Engineer: The target is a peroxidase from leotiomyceta.

Target sequence: MRYEAEGGDPSNAGLQYGRAFLEPVKEKHPWITYSDLWTLAGVVAIKELGGPEVDWKPGRTDLVDDSKVPPRGRLPDGAQGADHLRFIFNRMGFNDQEIVALAGGHNLGRCHTDRSGFEGPWVNNPTRFSNQFFKLLLQLKWTPRKLANGMSQFVYEDPDAEEGDELLMMLPTDVALKTDPSFRQWVERYAEDKDLFFDHFAKAFAKLVELGIRRDEKDAILNTDNVKGGYISAPKKSNTPTGPPKKPKAPRARL

Starting binder: MDDIDIDDFLDFIMFMFSDGSFGSFGSYSSSSSPSPSEFEKVVKDLEDPLKDLLEYDRENYFR

Computed backbone of the complex, before any changes:
């Protein structure tokens, strides 16, 4: 079960770090909308971390009416299985191939117990975009592990790990990609063909950042249900609740 | 940039992989939209801090 604590919105977990990173850029370029800035930052980050170039088009305007914000609970729950992944992603228009491709985003980063409730990185080099997630999912033995907070995940019991070393992990939803026959064919193909994975991820991520948008043949956005008046950047609120970002973690030497 | 490391930024990116609502903000685009060269400047201003975060991570966490 994902974190649902009062005062914390699971759909907002981690957004404070993105805002703190992006606000200096927004201040230097006040003309860009937050919607365009955030999606562009994702595309730029993928490339800078060694991933594919993702097609990106401008024109998103910021919502000024909070009543149009989607309901909470639409994010994937990492503790679930294949049926849940399809329930969430099919509603967004993603098929099995695209679901598996997007899961390849787990080549980057790690879980934190105080955020998602899970713990650890998926891959050995979580700052480099690769296809290693799929290779490790297939190649390693993933053993169930109950965390101190009561949540369960999978870990690789590395025989060479020393006390204090981080263990690689997989979510229950990640393991479901290996066990489901339809998902598994894509896991296998992406493990064997990095270029195919990069192509499919780039297309799926481009689609993700375009959800709810229709464009004409000149890329002008056609659907204006939530916004009037053209390209509008929301004003910065002077008392934004994001305060100073958390200090860097006390580093643990790695390598 | 205030005390954000690459791991904190990657949490934001992973959130974006999970949440299609970023693309559902909807909008209207017109011929008065900013030029491609203005967006290229934003790209550079995103790239440079990310490179700095990666260099810091390599110098302080690759041991």
């Amino acid at each position: 079960m994902r974190y649902e604590a009062e005062g914390g919105d699971p759909s907002n977990a981690g957004l404070q770090y993105g805002r703190a990173f992006l606000e200096p850029v927004k201040e230097k370029h006040p003309w860009i909308t937050y919607s365009d800035l955030w999606t562009l930052a994702g595309v730029v980050a993928i490339k800078e971390l060694g991933g594919p170039e993702v097609d990106w088009k401008p024109g998103r305007t910021d919502l000024v009416d909070d009543s149009k914000v989607p309901p909470r609970g639409r994010l994937p729950d990492g503790a679930q299985g294949a049926d849940h992944l399809r329930f969430i992603f099919n509603r967004m228009g993603f098929n099995d191939q695209e679901i598996v491709a997007l899961a390849g985003g787990h080549n980057l980063g790690r879980c934190h117990t105080d955020r998602s409730g899970f713990e650890g990185p998926w891959v050995n080099n979580p700052t480099r975009f690769s296809n290693q997630f799929f290779k490790l999912l297939l190649q390693l033995k993933w053993t169930p592990r109950k965390l101190a907070n009561g949540m369960s995940q999978f870990v690789y019991e590395d025989p060479d790990a020393e006390e204090g070393d981080e263990l690689l992990m997989m979510l229950p939803t990640d393991v479901a990609l290996k066990t489901d026959p339809s998902f598994r064919q894509w896991v296998e193909r992406y493990a064997e063909d990095k270029d195919l994975f990069f192509d499919h991820f780039a297309k799926a991520f481009a689609k993700l950042v375009e959800l709810g948008i229709r464009r004409d043949e000149k890329d002008a956005i056609l659907n204006t249900d939530n916004v009037k008046g053209g390209y509008i950047s929301a004003p910065k609120k002077s008392n934004t609740p994001t305060g100073p970002p958390k200090k860097p973690k006390a580093p643990r030497a790695r390598l | 940039m205030d005390d954000i490391d690459i791991d904190d930024f990657l949490d934001f990116i992973m959130f974006m992989f999970s949440d299609g609502s970023f693309g559902s903000f909807g909008s209207y685009s017109s011929s008065s939209s900013p030029s491609p060269s203005e967006f290229e400047k934003v790209v550079k201003d995103l790239e440079d801090p990310l490179k700095d975060l990666l260099e810091y991570d390599r110098e302080n966490y690759f041991r």

Analyst: Every structure and outcome here is a computed prediction, not an experimental measurement.

Engineer: Would the binder replacement M14->Q help or hurt the interaction with the target?

Analyst: Help, according to the prediction. In the binder's first helix, M14 rests against target G105, H106, L108 and W122. Glutamine stays against W122 and hydrogen bonds to the backbone of G105 and L108. Its amide probably satisfies polar backbone groups that methionine cannot. Elsewhere, binder D19 gains a salt bridge to target R72. This becomes the parent, the best design so far, on which the next step builds.

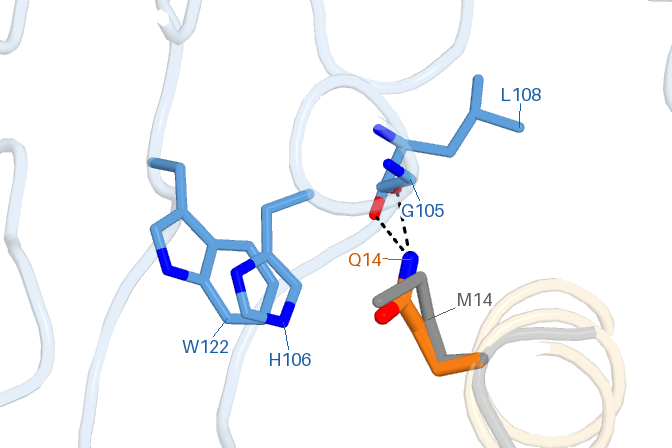
M14->Q beside target G105, H106, L108 and W122, with the old side chain gray, the new one orange and target residues blue. The close-ups each come from a single predicted structure, whose polar contacts are dashed; a bond that most other predictions lack is treated as absent in the text.

Engineer: Does binding get worse or better with D19->G?

Analyst: Most likely neither, as modelled, so the parent stays. This loop aspartate pairs with target R72 and leans on L75, while glycine only grazes L75 and L208, and the binder shifts. The salt bridge appears dispensable.

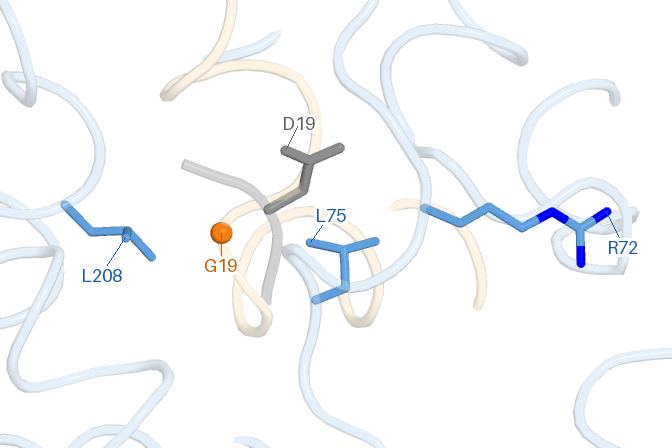
D19->G with target R72, L75 and L208.

Engineer: Estimate whether G26->S/E38->K/L54->Y improves, impairs, or maintains binding.

Analyst: It likely impairs predicted binding, and the parent stays. Loop residue S26 reaches target L63. In the second helix, K38 keeps the contact with target W31, while Y54 trades target L49 for a hydrogen bond to R128. The binder moves, and its L53 leaves target F21. Lost hydrophobic contact may be the cost, but no replacement is isolated.

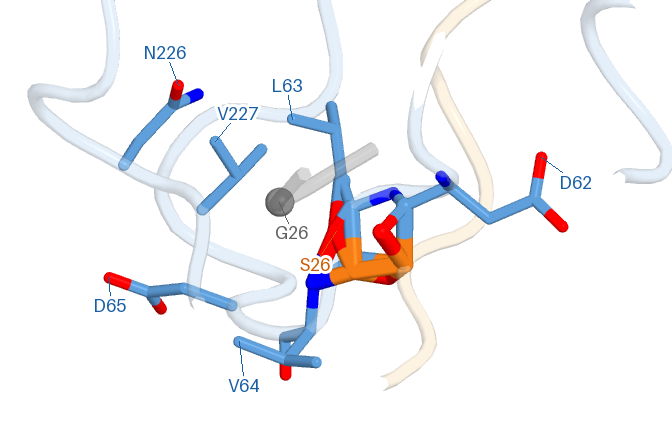
G26->S near target D62, L63 and V64, with the old binder laid onto the new pose.

Engineer: Would D19->M make the binder better?

Analyst: Probably not; the prediction looks unchanged, so it is not kept. Methionine gives up the salt bridge to target R72 and merely brushes L75 and L208. As with glycine, this suggests the side chain here contributes little.

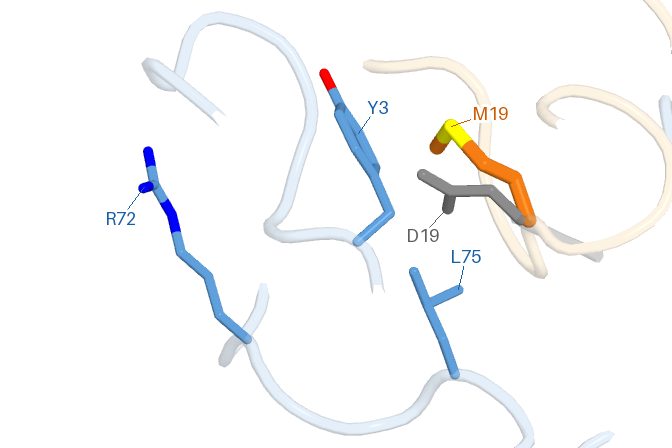
D19->M with target Y3, R72 and L75.

Engineer: Would F12->V/S18->V/D45->Y/L54->K help or hurt?

Analyst: Hurt badly, the prediction says, so the parent stands. There, F12 nestles among target G14, G18, L22, W38 and A41, and S18 meets target P76. Binder D45 bonds with target K28 and H29, and L54 touches target L49. The variant cannot be placed reliably, so its contacts are unknown. Shrinking an enclosed aromatic group and removing a charge partner are plausible causes, though the replacements cannot be separated.

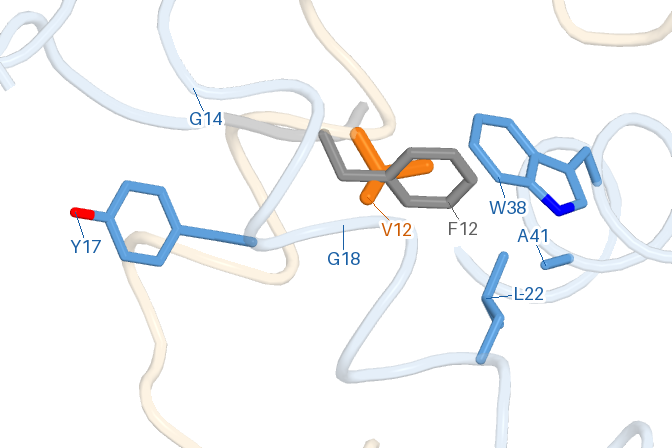
F12->V among target G18, L22, W38 and A41.

Engineer: Is binding worse or better with Y28->G?

Analyst: Most likely neither, by the prediction, and the parent is retained. The loop tyrosine lies against target V227 and G230, whereas glycine makes no lasting contact. The ring seems to add little there.

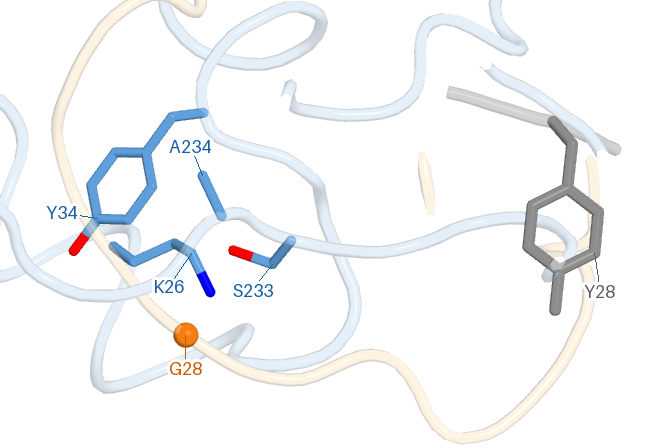
Y28->G with target K26, Y34, S233 and A234, the old binder overlaid on the new pose.

Engineer: Does D8->E/D11->Q/S18->D improve, impair, or maintain binding?

Analyst: It is expected to impair it, and is dropped. In the first helix, D8 and D11 both form salt bridges with target R115. E8 keeps only its contact with target Y17. Q11 hydrogen bonds to R115, but loses the charge pairing and the hydrogen bond to target H112. D18 touches target P76 as serine does, and the binder shifts. Weaker charge complementarity is a reasonable inference for the group.

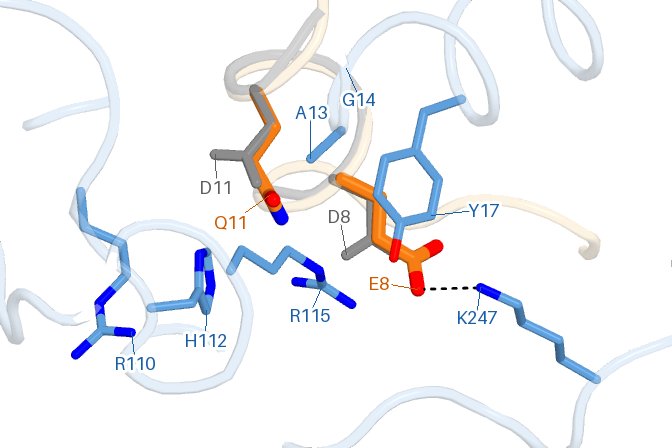
D11->Q and D8->E near target Y17, R110, H112 and R115.

Engineer: Would S27->G/E47->Q/L50->V make the binder better?

Analyst: Probably not; it is modelled as about equal, and the parent stays. G27 loses serine's hydrogen bond to the target T61 backbone. Q47 turns a like-charge encounter with target E48 into a hydrogen bond, and V50 exchanges target A45 for F21. Gains and losses may cancel, or each may be small.

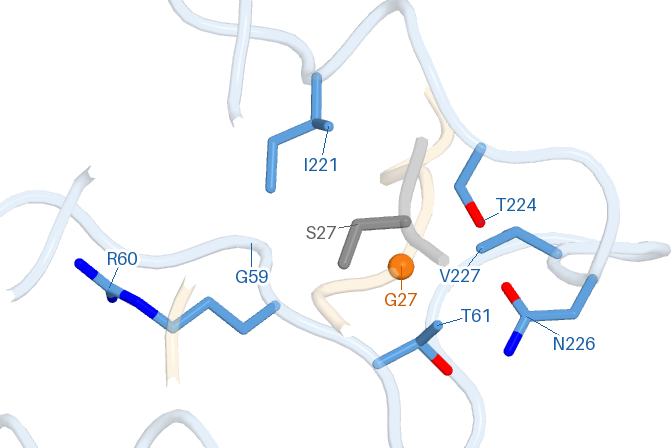
S27->G near target R60, T61 and I221.

Engineer: Would D11->Y/V42->Y/E47->H/D57->Y help or hurt?

Analyst: Hurt, by a large predicted margin, so none is kept. In the parent, D11 bonds with target H112 and R115, and V42 fits among target H29, W31, I32 and L40. Binder E47 sits near target E48, and D57 hardly reaches target T127. No dependable arrangement emerges for the variant. Tyrosine removes the charge at 11 and could crowd the site at 42, but neither cause is established.

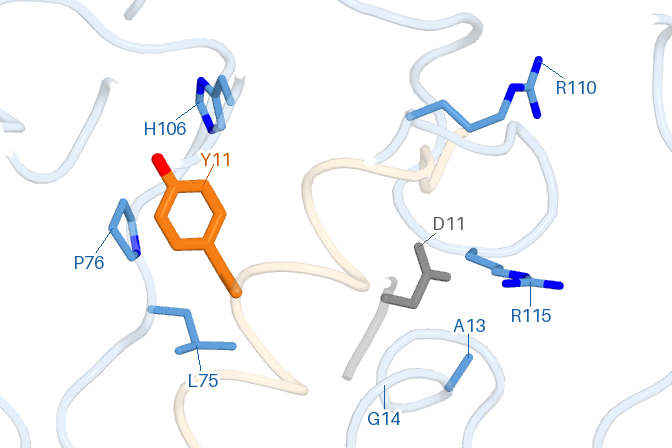
D11->Y near target H106, R110 and R115, with the variant laid onto the parent's pose.

Engineer: Does binding get worse or better with S27->G/Y28->G/S29->G?

Analyst: Neither is predicted, and the parent carries on. The loop gives up its hydrogen bond to target T61 and its close fit against V227 and G230, while the G27 backbone finds target T224. Position 29 remains marginal. These side chains appear unnecessary.

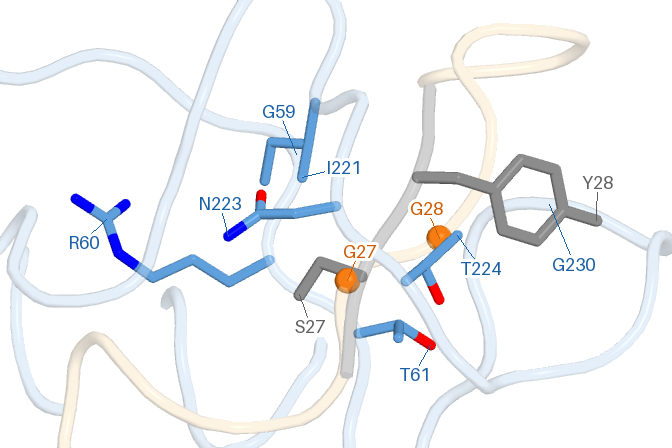
S27->G and Y28->G near target T61, I221, T224 and G230.

Engineer: Estimate the effect of F15->R/S31->A/P34->A/L46->I on binding.

Analyst: It likely improves predicted binding, and all four replacements enter the parent. Like phenylalanine, R15 lies along target L15 and L75, but it adds hydrogen bonds to the backbone of target S11 and A13. A31, like serine, has no stable partner, and A34 keeps target W31 while losing Y231. I46 stays against target L37, L40, A41 and V44 as the binder shifts. Arginine's long stem and polar tip may suit its site, but this step does not isolate it.

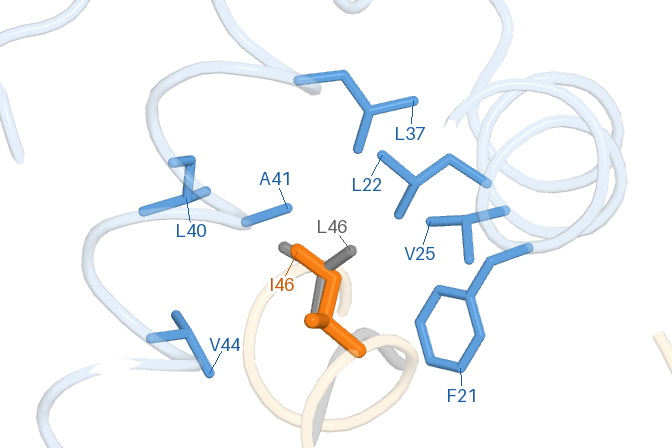
L46->I among target V25, L37, L40, A41 and V44.

Engineer: Would D8->K/F17->Y/Y28->H make the binder better?

Analyst: Probably not; the computed result is about the same, so the parent remains. K8 loses the salt bridge to target R115. Binder Y17 keeps phenylalanine's place against target I46, G105, F201 and F205, though not L108, and H28 meets target L63 and V64 in a shifted pose. Unless the others compensate, the acid at 8 is not essential.

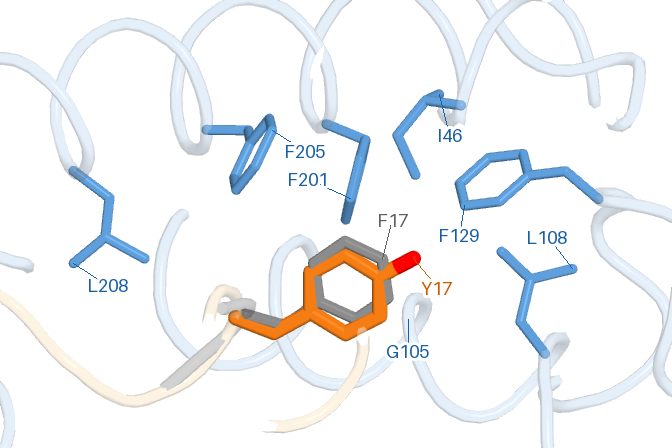
F17->Y among target I46, G105, L108, F201 and F205.

Engineer: Would Q14->A/F17->A/S24->P/Y61->L help or hurt?

Analyst: Hurt, as predicted here, and they are set aside. A14 no longer reaches target W122, and A17 retains only target F205 from the ring's hydrophobic pocket. P24 loses serine's hydrogen bond to target T61, while position 61 has no steady contact either way. The binder also moves. Leaving the pocket underfilled is a plausible cost, though the other losses could contribute.

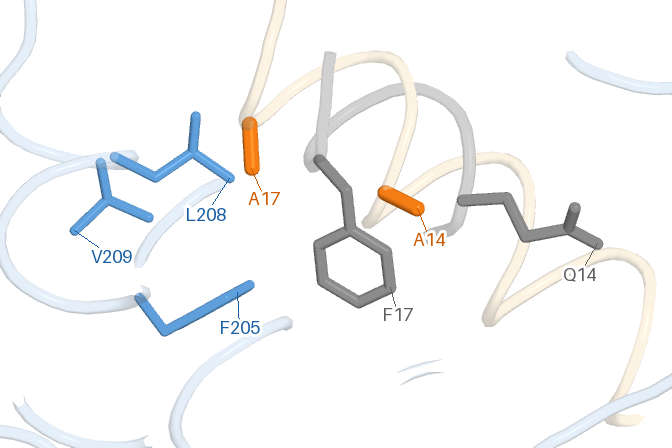
F17->A and Q14->A with target F205, L208 and V209, the old binder overlaid on the new pose.

Engineer: Is binding worse or better with R15->M?

Analyst: Most likely neither, as computed, so R15 stays. Methionine loses the hydrogen bonds to target S11 and A13 but settles against N12, G14 and L15. A long side chain may be enough, which cautions against crediting those bonds for the earlier gain.

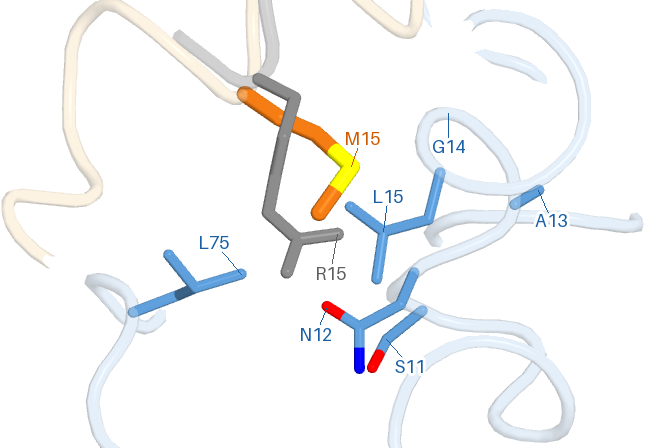
R15->M near target S11, N12, A13, G14 and L15.

Engineer: Does K51->R improve, impair, or maintain binding?

Analyst: It is expected to maintain it, and the parent is unchanged. In the second helix, lysine already touches target E48, and arginine adds a salt bridge to it. Competition from water may leave that pairing with little net value.

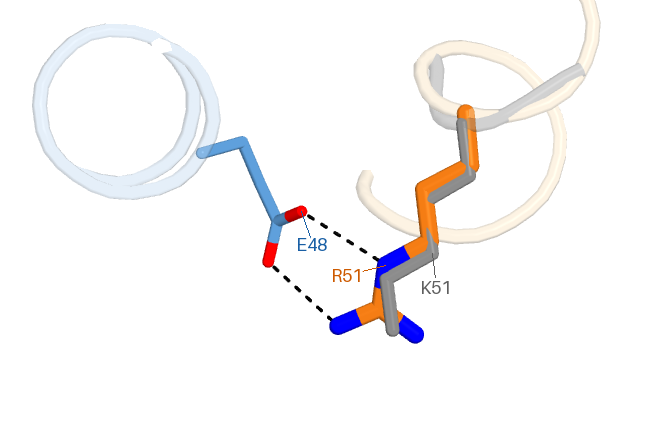
K51->R beside target E48.

Engineer: Would G20->P/S29->G/K51->R make the binder better?

Analyst: Probably, yes; the prediction improves, and this becomes the parent. Just past the first helix, G20 only skims target M92, L208 and L211. Proline fits against all of them and Y231, and the binder shifts. G29 remains peripheral, and R51 again pairs with target E48. Proline may cover a hydrophobic patch while stiffening the loop. K51->R alone changes little, which fits that reading, but proline is never tried by itself.

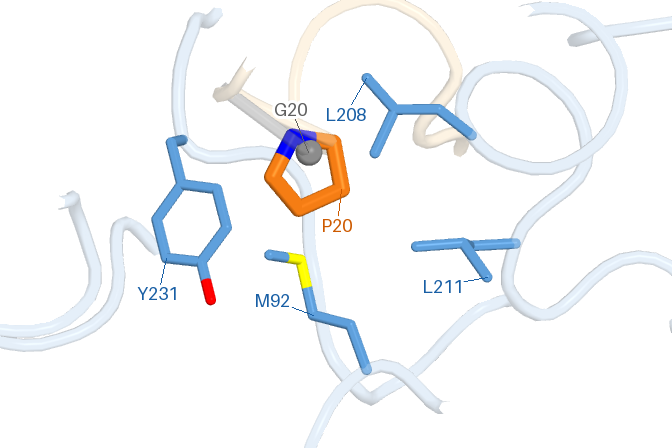
G20->P with target M92, L208, L211 and Y231.

Engineer: Would I4->L/L10->I/K41->H help or hurt?

Analyst: Hurt, in the prediction, so the parent holds. Near the binder's N terminus, L4 loses target A20. In the first helix, I10 trades target G109 for L49, while H41, like lysine, scarcely meets target H29. Binder D11 also loses its hydrogen bond to target H112, and Q14 leaves target H106. Different branching may disturb the helix's fit, but the contacts do not single out a cause.

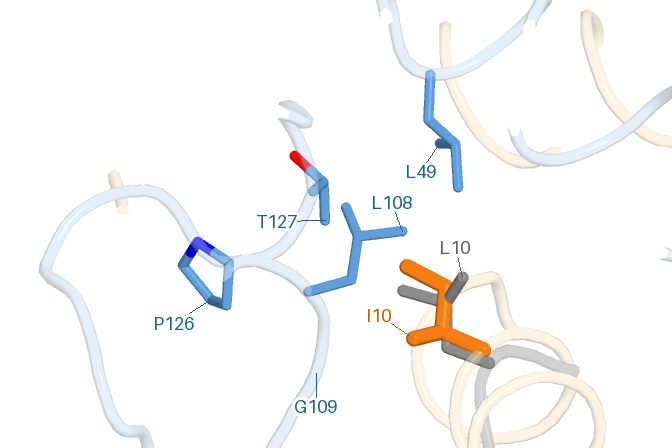
L10->I near target L49, L108, G109 and T127.

Engineer: Which design is best overall?

Analyst: The one carrying M14->Q/F15->R/G20->P/S29->G/S31->A/P34->A/L46->I/K51->R. It is predicted to be far better than the start, with a confidently modelled interface.

Final binder: MDDIDIDDFLDFIQRMFSDPSFGSFGSYGSASSASPSEFEKVVKDIEDPLRDLLEYDRENYFR

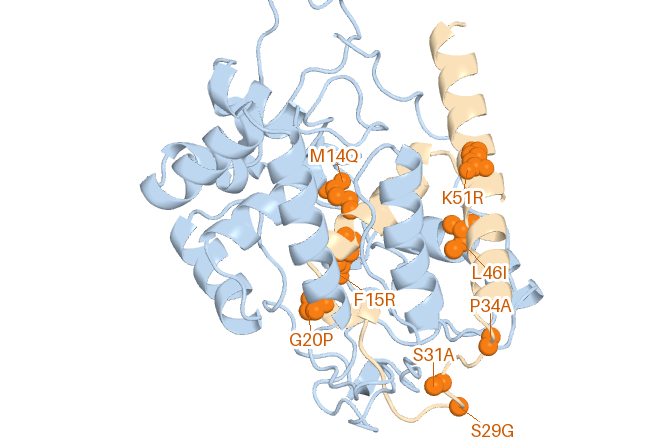
The final complex, with the target pale blue, the binder pale orange and side chains that differ from the start as orange spheres.

Engineer: What does this target want from a binder?

Analyst: The predictions favor two helices with well-fitted hydrophobic faces. On the first, F12 sits against target L22 and W38, and an aromatic residue at 17 fills the pocket by target F201 and F205. Glutamine at 14, bonding to the target L108 backbone, is the only gain shown by a single replacement. D11 supplies an acid for target H112 and R115, while position 15 accepts arginine or methionine.

In the loop, the favored design sets proline at 20 against target M92, L208 and L211. On the second helix, it places aliphatic V42 and I46 around target L40, and acidic D45 beside target K28 and H29. Positions 19 and 27 to 29 look tolerant, and an extra salt bridge alone brings no clear benefit.

The predictions disfavor combinations that shrink F12 or F17, remove the acid at 11 or 45, put a bulky ring at 42, replace L54 with tyrosine or lysine, or alter the branching at 4 and 10. Each of those warnings comes from grouped replacements, so the individual costs remain uncertain.